Interviewer: The target is a DUF2794 domain-containing protein from Alphaproteobacteria: MSDTDPIYAAARGAELVRFPVAAKERISFDRQELREIFNLYGRKVVSGEWRDYALDFLKDRAVFSVFRRASEMPLYRIVKDPALARRQGTYAVITATGLVVKRGHELRNVLRVLDKPRLLVN

The starting binder is a nanobody: QVQLVESGGGLVQAGGSLRLSCAASGFTFSDYNMAWFRRAPGKEREFVAAIFSIADITFYTDSVKGRFTISRDHAKNTVSLQMNSLRPEDTAVYYCAADSILRSRLSEPDYWGQGTRVTVSA

The predicted pose of the binder on its target:
């Protein structure tokens, strides 16, 4: 399954999660990036704003999509695009319609646009 | 075949403690996020706690935060829910659930256990 990324979490002591980053032609999130993304995701799930997610590792970018329900359009995409590292930045938050809400060089700063309080009912 | 088997439910007085356990089989445990849900009499099933395989990141619904602790044991393929300072409103059937690390559907988890009943008397 060359086009299907294997899922790993080989954790003795729960410290190691192995992703299909060994596929040299795919862009992925590293461990610290995933920690930042999932910490935000957890807060949003608890608040009821988000429910479902999908991770996609592509040839030119990595994408974390977040949903109210996976059968619906994503509410947002968090994108890592290394080709833009020397321009407006590697990381972006993008809406369902493709509007770039924030782009930047540091993931933590880009994610803050999603961390601002916004009351969503379901 | 995937199986999730809960245990540890029972009758306990308010202020008491219980520890729920969920034994998982039929899948690679580290490839899945684990969660606990509960259903109180006459109510819909609600999210309680989750532990994500990435760095064992945990999050909890507000009503149990500080009282409940989710944990996993990779060697035994179990997830546990330590429930302290129990209240009558915690009375419910508690369900273990599992979702893929790449595609999480906390709105409709992929796999469910049979449930274990917890009754908290005044």
């Amino acid at each position: 399954m060359s086009d299907t990324d294997p899922i790993y979490a080989a954790a003795r002591g729960a410290e190691l999660v192995r992703f299909p980053v060994a596929a040299k032609e795919r862009i992925s999130f590293d461990r610290q990036e995933l920690r930042e993304i999932f910490n935000l995701y957890g807060r949003k799930v608890v608040s009821g704003e988000w429910r479902d997610y999908a991770l996609d590792f592509l040839k030119d970018r990595a994408v974390f999509s977040v949903f109210r329900r996976a059968s619906e359009m994503p509410l947002y995409r968090i994108v890592k695009d290394p080709a833009l590292a020397r321009r407006q930045g590697t990381y972006a938050v993008i809406t369902a319609t493709g509007l770039v809400v924030k782009r930047g060089h540091e993931l933590r700063n880009v994610l803050r646009v999603l961390d601002k309080p916004r009351l969503l009912v379901n | 075949q995937v199986q999730l088997v809960e245990s540890g439910g029972g009758l306990v007085q308010a202020g008491g403690s219980l520890r729920l356990s969920c034994a998982a089989s039929g899948f690679t445990f580290s490839d899945y996020n684990m969660a606990w849900f509960r259903r109180a009499p006459g109510k819909e099933r609600e999210f309680v706690a989750a532990i994500f395989s990435i760095a064992d990141i945990t999050f909890y619904t507000d009503s149990v935060k500080g009282r409940f602790t989710i944990s996993r044991d990779h060697a035994k393929n179990t997830v546990s829910l330590q429930m302290n300072s129990l209240r009558p409103e915690d009375t419910a059937v508690y369900y273990c659930a599992a979702d893929s690390i790449l595609r999480s559907r906390l709105s409709e988890p992929d796999y469910w256990g049979q449930g274990t009943r917890v009754t908290v008397s005044a």

Where do they meet?

Designer: The structures are computed, and every effect comes from comparing predicted interfaces, with nothing measured. Numbering is sequential along each chain, not by an antibody scheme. The binder's CDR2 covers a helical face of the target around L34, F38, Y41 and V45. CDR3 runs alongside the target strand from R51 to D56, hydrogen-bonding to its backbone. Each mutant is compared with the parent, the best design so far.

Interviewer: What does F52P+A55F+L102W do?

Designer: It gives a large predicted loss. In the parent, binder F52 rests against target F38, Y41 and Y53, A55 grazes target R35, and L102 pairs with target L55. The mutant cannot be placed reliably. Losing the aromatic ring is one plausible cause.

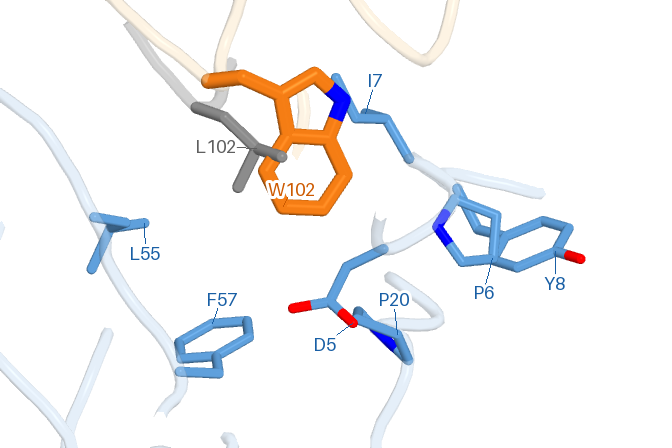
L102W overlaid on the parent's pose near target L55 and F57, with the old side chain gray, the new one orange and target residues blue. Each close-up shows one of several predicted models, with close polar atoms joined by dashes; only those that persist from model to model count as bonds in the text.

Interviewer: And S104L+L106R?

Designer: Predicted affinity decreases sharply. Binder S104 lies against target Y53, while L106 covers target Y41 and V45. The new arrangement is uncertain, but arginine would bring a charge to a hydrophobic patch.

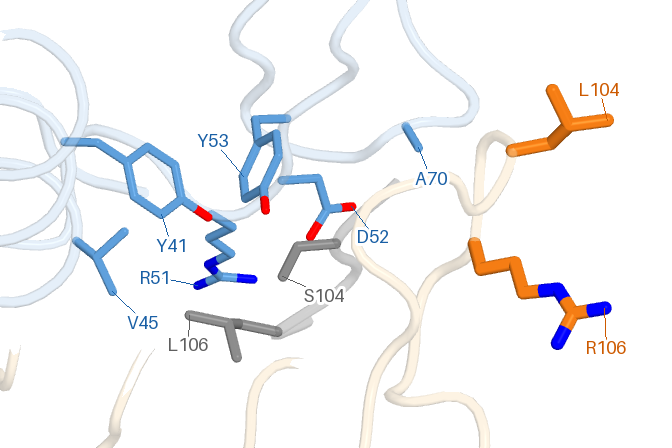
S104L+L106R overlaid on the parent's pose, near target Y41, V45 and Y53.

Interviewer: What about D31W+F59H?

Designer: It is predicted to be neutral, so the parent stays. Binder W31 reaches target P20, where aspartate has no stable partner. In the shifted pose, H59 keeps target G42 but gives up Y41 and V45. The two effects may cancel.

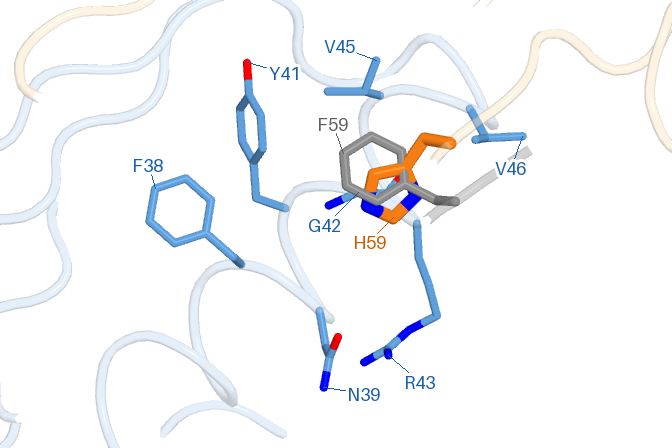
F59H beside target Y41, G42 and V45.

Interviewer: How does S53W+I101V+L102S fare?

Designer: It is expected to hurt. Binder W53 only brushes target L34, and V101 keeps the backbone bond to target Y53. S102 still hydrogen-bonds to target L55 but lacks leucine's packing. The binder shifts, and R103 loses its salt bridge to target D56, suggesting a looser hold on the strand.

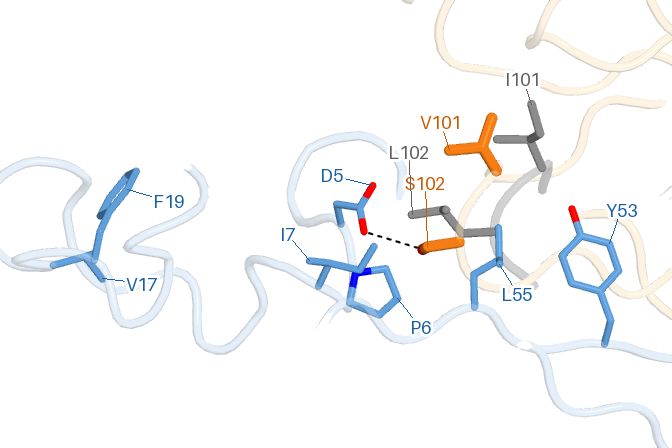
I101V+L102S beside target Y53 and L55.

Interviewer: And S30K+L102F+S107I?

Designer: That is a predicted loss. Binder S30 is peripheral, near target Y8, but L102 meets target L55, and S107 hydrogen-bonds to target D52. Isoleucine has no hydroxyl to offer that aspartate, which may matter, though there is no dependable pose to check.

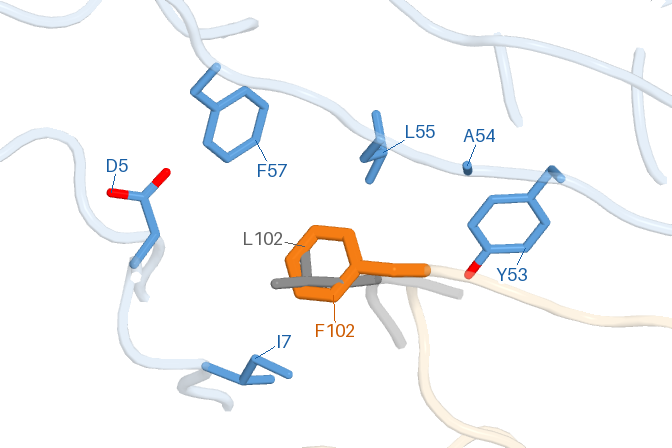
L102F overlaid on the parent's pose, near target L55 and F57.

Interviewer: What happens with D31K+F52Y+L106F?

Designer: It is predicted to weaken binding. Binder position 31 has no stable contact to lose. Tyrosine adds a hydroxyl where F52 meets the target's aromatic cluster, and F106 adds bulk by target V45. With the mutant's placement unresolved, the contacts cannot identify the cause.

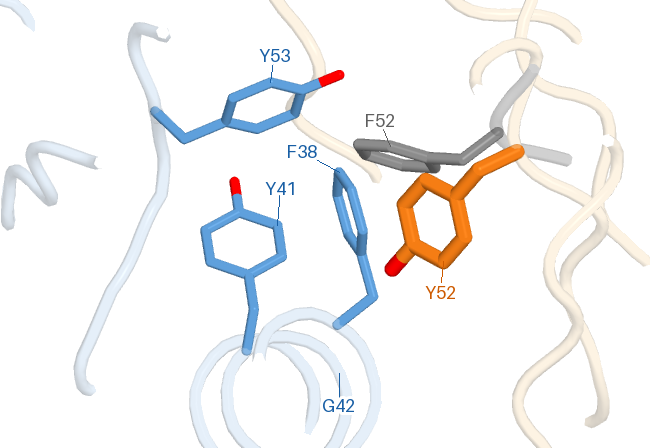
F52Y among target F38, Y41 and Y53.

Interviewer: And S30G+L106Q?

Designer: This is predicted to be strongly deleterious. Binder S30 hardly reaches the target, so suspicion falls on polar glutamine replacing the leucine over target Y41 and V45. No reliable pose confirms that, and glycine could also loosen CDR1.

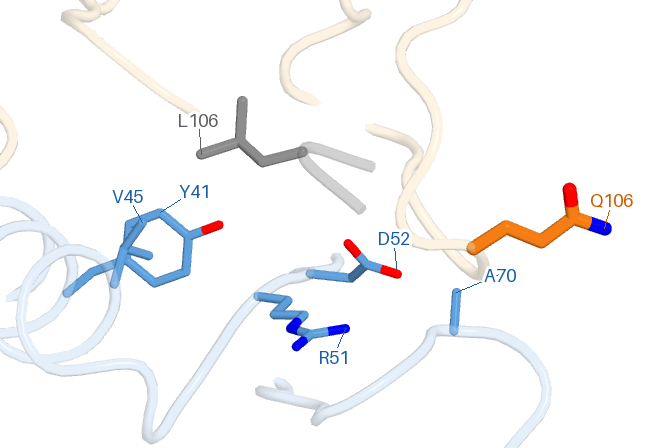
L106Q overlaid on the parent's pose, near target Y41 and V45.

Interviewer: What about A55F+S104L+L106R?

Designer: The predicted loss is large, as with S104L+L106R alone, and the pose is again uncertain. A bigger side chain near target R35 apparently cannot make up for altering the residues that face target Y53, Y41 and V45.

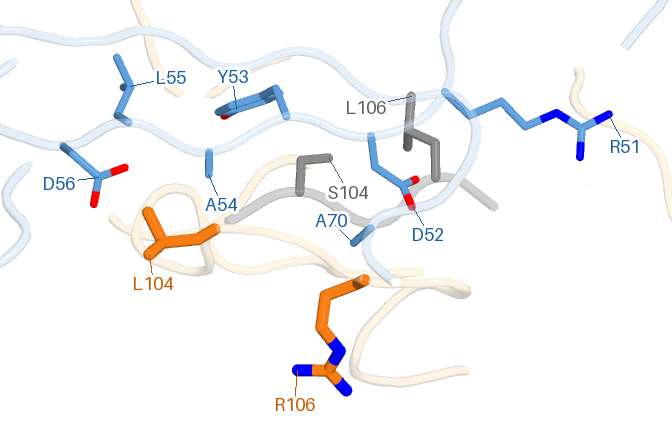
S104L+L106R overlaid on the parent's pose, along target R51 to D56.

Interviewer: And F52M+S104L+L106R?

Designer: Predicted affinity decreases, though less than with the pair alone. Binder M52 keeps target F38 and Y53 but loses Y41. L104 and R106 only skim the target strand, and the shifted binder loses L102's backbone bond to target L55. These contacts do not explain why methionine softens the loss.

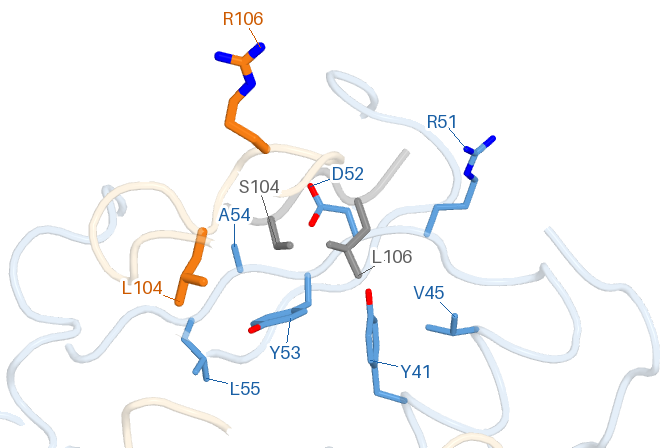
S104L+L106R beside target D52, Y53 and L55.

Interviewer: What does I57F+S104N do?

Designer: It brings a large predicted gain and becomes the parent. Where binder I57 leans on target R35, F57 lies against target F38 and N39, so its ring may cover the helix better. N104 retains serine's packing and backbone bond with target Y53. The visible difference is at 57, but either change could contribute.

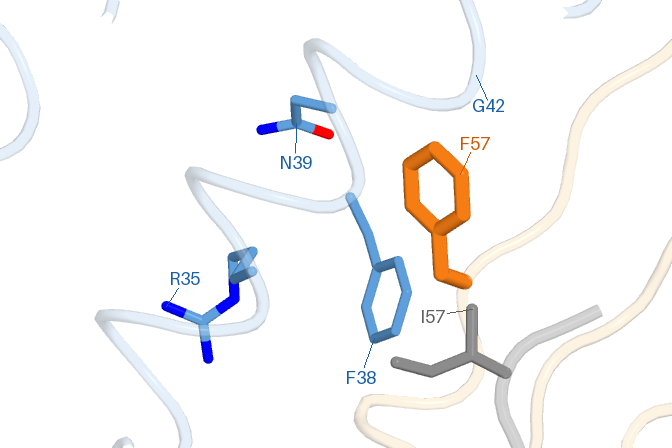
I57F beside target R35, F38 and N39.

Interviewer: From that parent, what about L102V+N104Y?

Designer: It is expected to hurt badly. Both positions keep their backbone bonds, but binder V102 trades packing against target A11 and L55 for V17. The pose moves, R103 loses its bonds to target L55 and D56, and L106 leaves target Y41. The shorter valine or the bulky tyrosine may seat CDR3 poorly.

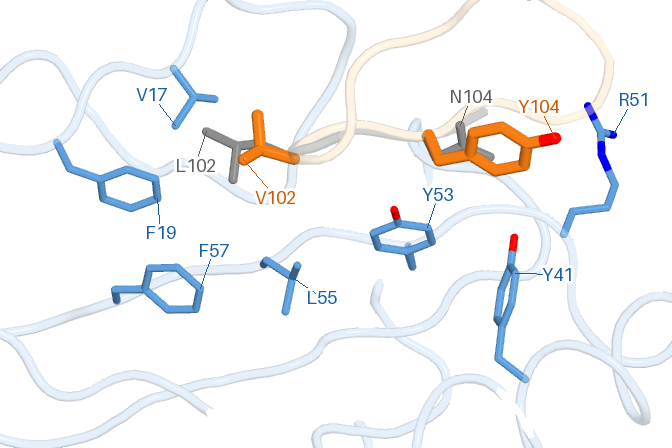
L102V+N104Y near target V17, Y53 and L55.

Interviewer: And A55V+I101V+L106F?

Designer: This is predicted to be beneficial, and all three carry forward. Binder A55 only grazes target R31, whereas V55 nestles among target R31, L34, R35 and F38, plausibly filling spare room. V101 keeps its backbone bond. As the pose adjusts, F106 holds target V45 but not Y41, which now hydrogen-bonds to binder N104. I101V and L106F both appear in earlier losing mutants, so a group's outcome is no verdict on each member.

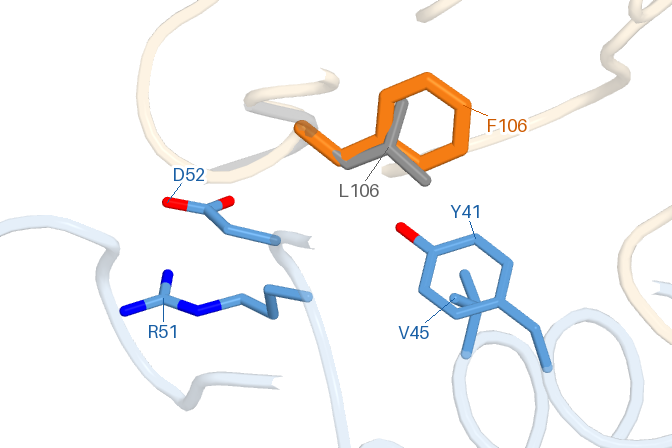
L106F beside target Y41 and V45.

Interviewer: How about F59R+N104T+S107D?

Designer: It is predicted to weaken binding greatly. Binder R59 keeps only target V45, and T104 bonds to the target strand instead of Y41. D107 loses serine's hydrogen bonds to target D52, probably because the acids repel. In the altered pose, binder F52 and F57 both leave target F38.

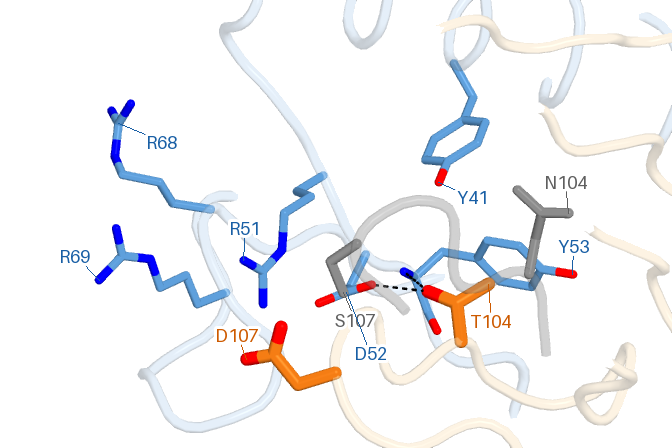
N104T+S107D near target R51, D52 and Y53.

Interviewer: And I54L+D99L+F106L?

Designer: Predicted affinity increases, making this the parent. The restored binder L106 covers target Y41 as well as V45, and R105 gains contact with target A70. L54 keeps target L34 but loses F38 and a backbone bond to R31, while L99 has no lasting target contact. The return to leucine may help, but the contacts explain the gain only partly.

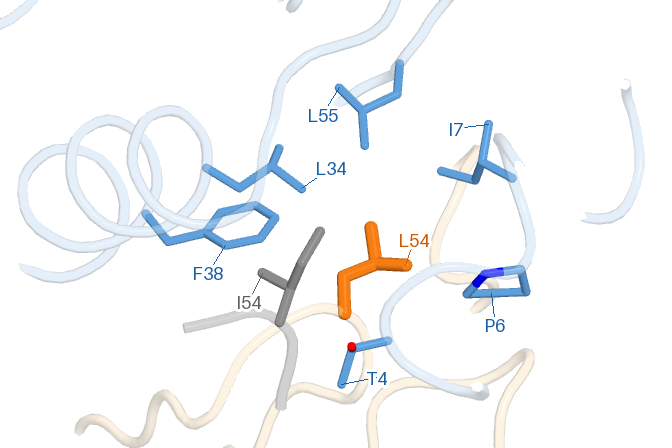
I54L beside target L34 and F38.

Interviewer: What does S53G+F57T+L106E do?

Designer: It gives a large predicted loss. Binder position 53 stays out of contact, T57 keeps target F38 but loses N39, and E106 keeps target V45 but loses Y41. The pose shifts, with binder F59 and N104 also releasing that tyrosine. Reduced hydrophobic cover on the helix is a likely reason.

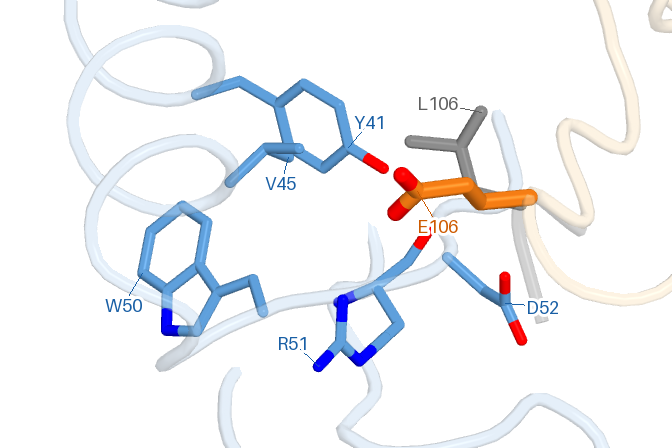
L106E near target Y41, V45 and D52.

Interviewer: And L54N+V55E+R103W?

Designer: It is predicted to be neutral, and the parent stays. Binder N54 hydrogen-bonds to the backbone of target R31, and E55 exchanges much of valine's packing for salt bridges to target R31 and R35. W103 gives up the bonds to target L55 and D56 but reaches F67 and A70. Hydrogen bonds from binder D56 and N104 also disappear, so gains and losses seem to balance.

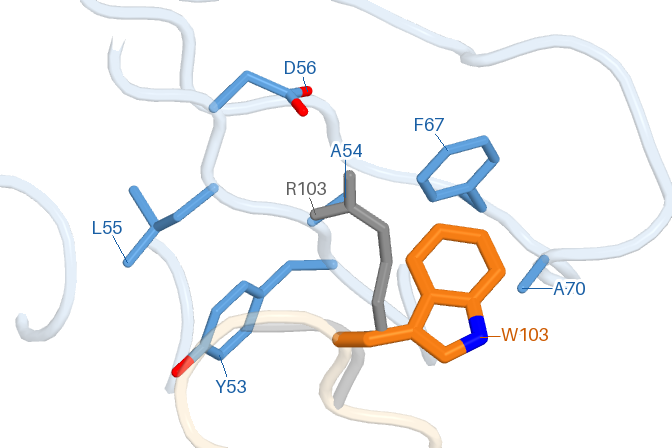
R103W near target A54, D56, F67 and A70.

Interviewer: What about F52I+N104I?

Designer: Predicted affinity decreases steeply. Binder I52 touches target F38 but no longer Y41 or Y53. I104 keeps the backbone pairing, yet its side chain cannot hydrogen-bond to target Y41. Binder V55, D56 and R103 lose contacts too, suggesting a disturbance across both loops.

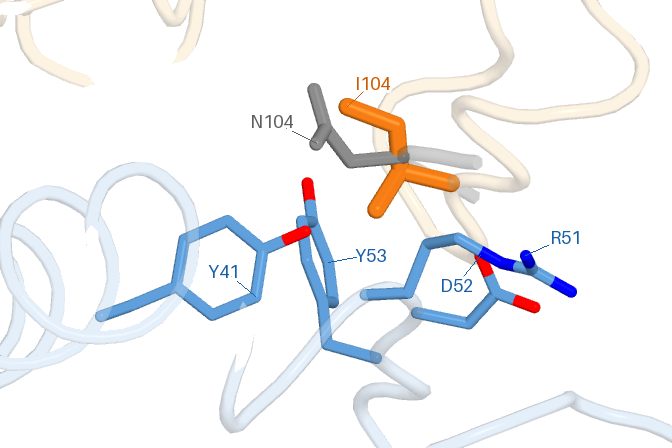
N104I beside target Y41, D52 and Y53.

Interviewer: Which design comes out best overall?

Designer: The one carrying I54L+A55V+I57F+D99L+I101V+S104N, a large predicted gain over the start, with a confidently modelled interface. Its sequence is: QVQLVESGGGLVQAGGSLRLSCAASGFTFSDYNMAWFRRAPGKEREFVAAIFSLVDFTFYTDSVKGRFTISRDHAKNTVSLQMNSLRPEDTAVYYCAALSVLRNRLSEPDYWGQGTRVTVSA

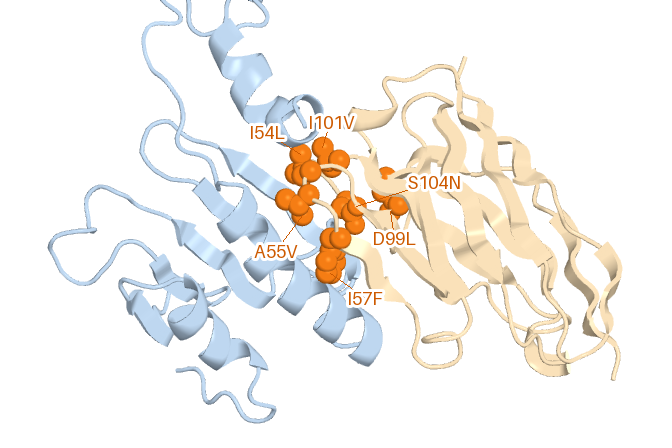
The final complex, with the target pale blue, the binder pale orange and side chains that differ from the start as orange spheres.

Interviewer: So what does this target want from a binder?

Designer: The predictions favor hydrophobic cover on its helix together with backbone pairing along its strand. On the helix, that means phenylalanines at binder 52, 57 and 59, valine at 55 and leucine at 106, where phenylalanine also seems tolerated. Glutamate at 55 may offer an alternative by pairing with the target's arginines.

Along the strand, they favor keeping the backbone bonds made by binder 101 to 107, with leucine at 102, asparagine at 104 within reach of target Y41, and serine at 107 facing target D52. They argue against polar or charged residues at 106, large or branched ones at 104, and proline or isoleucine at 52. Since the changes come in groups, each of these preferences remains an inference.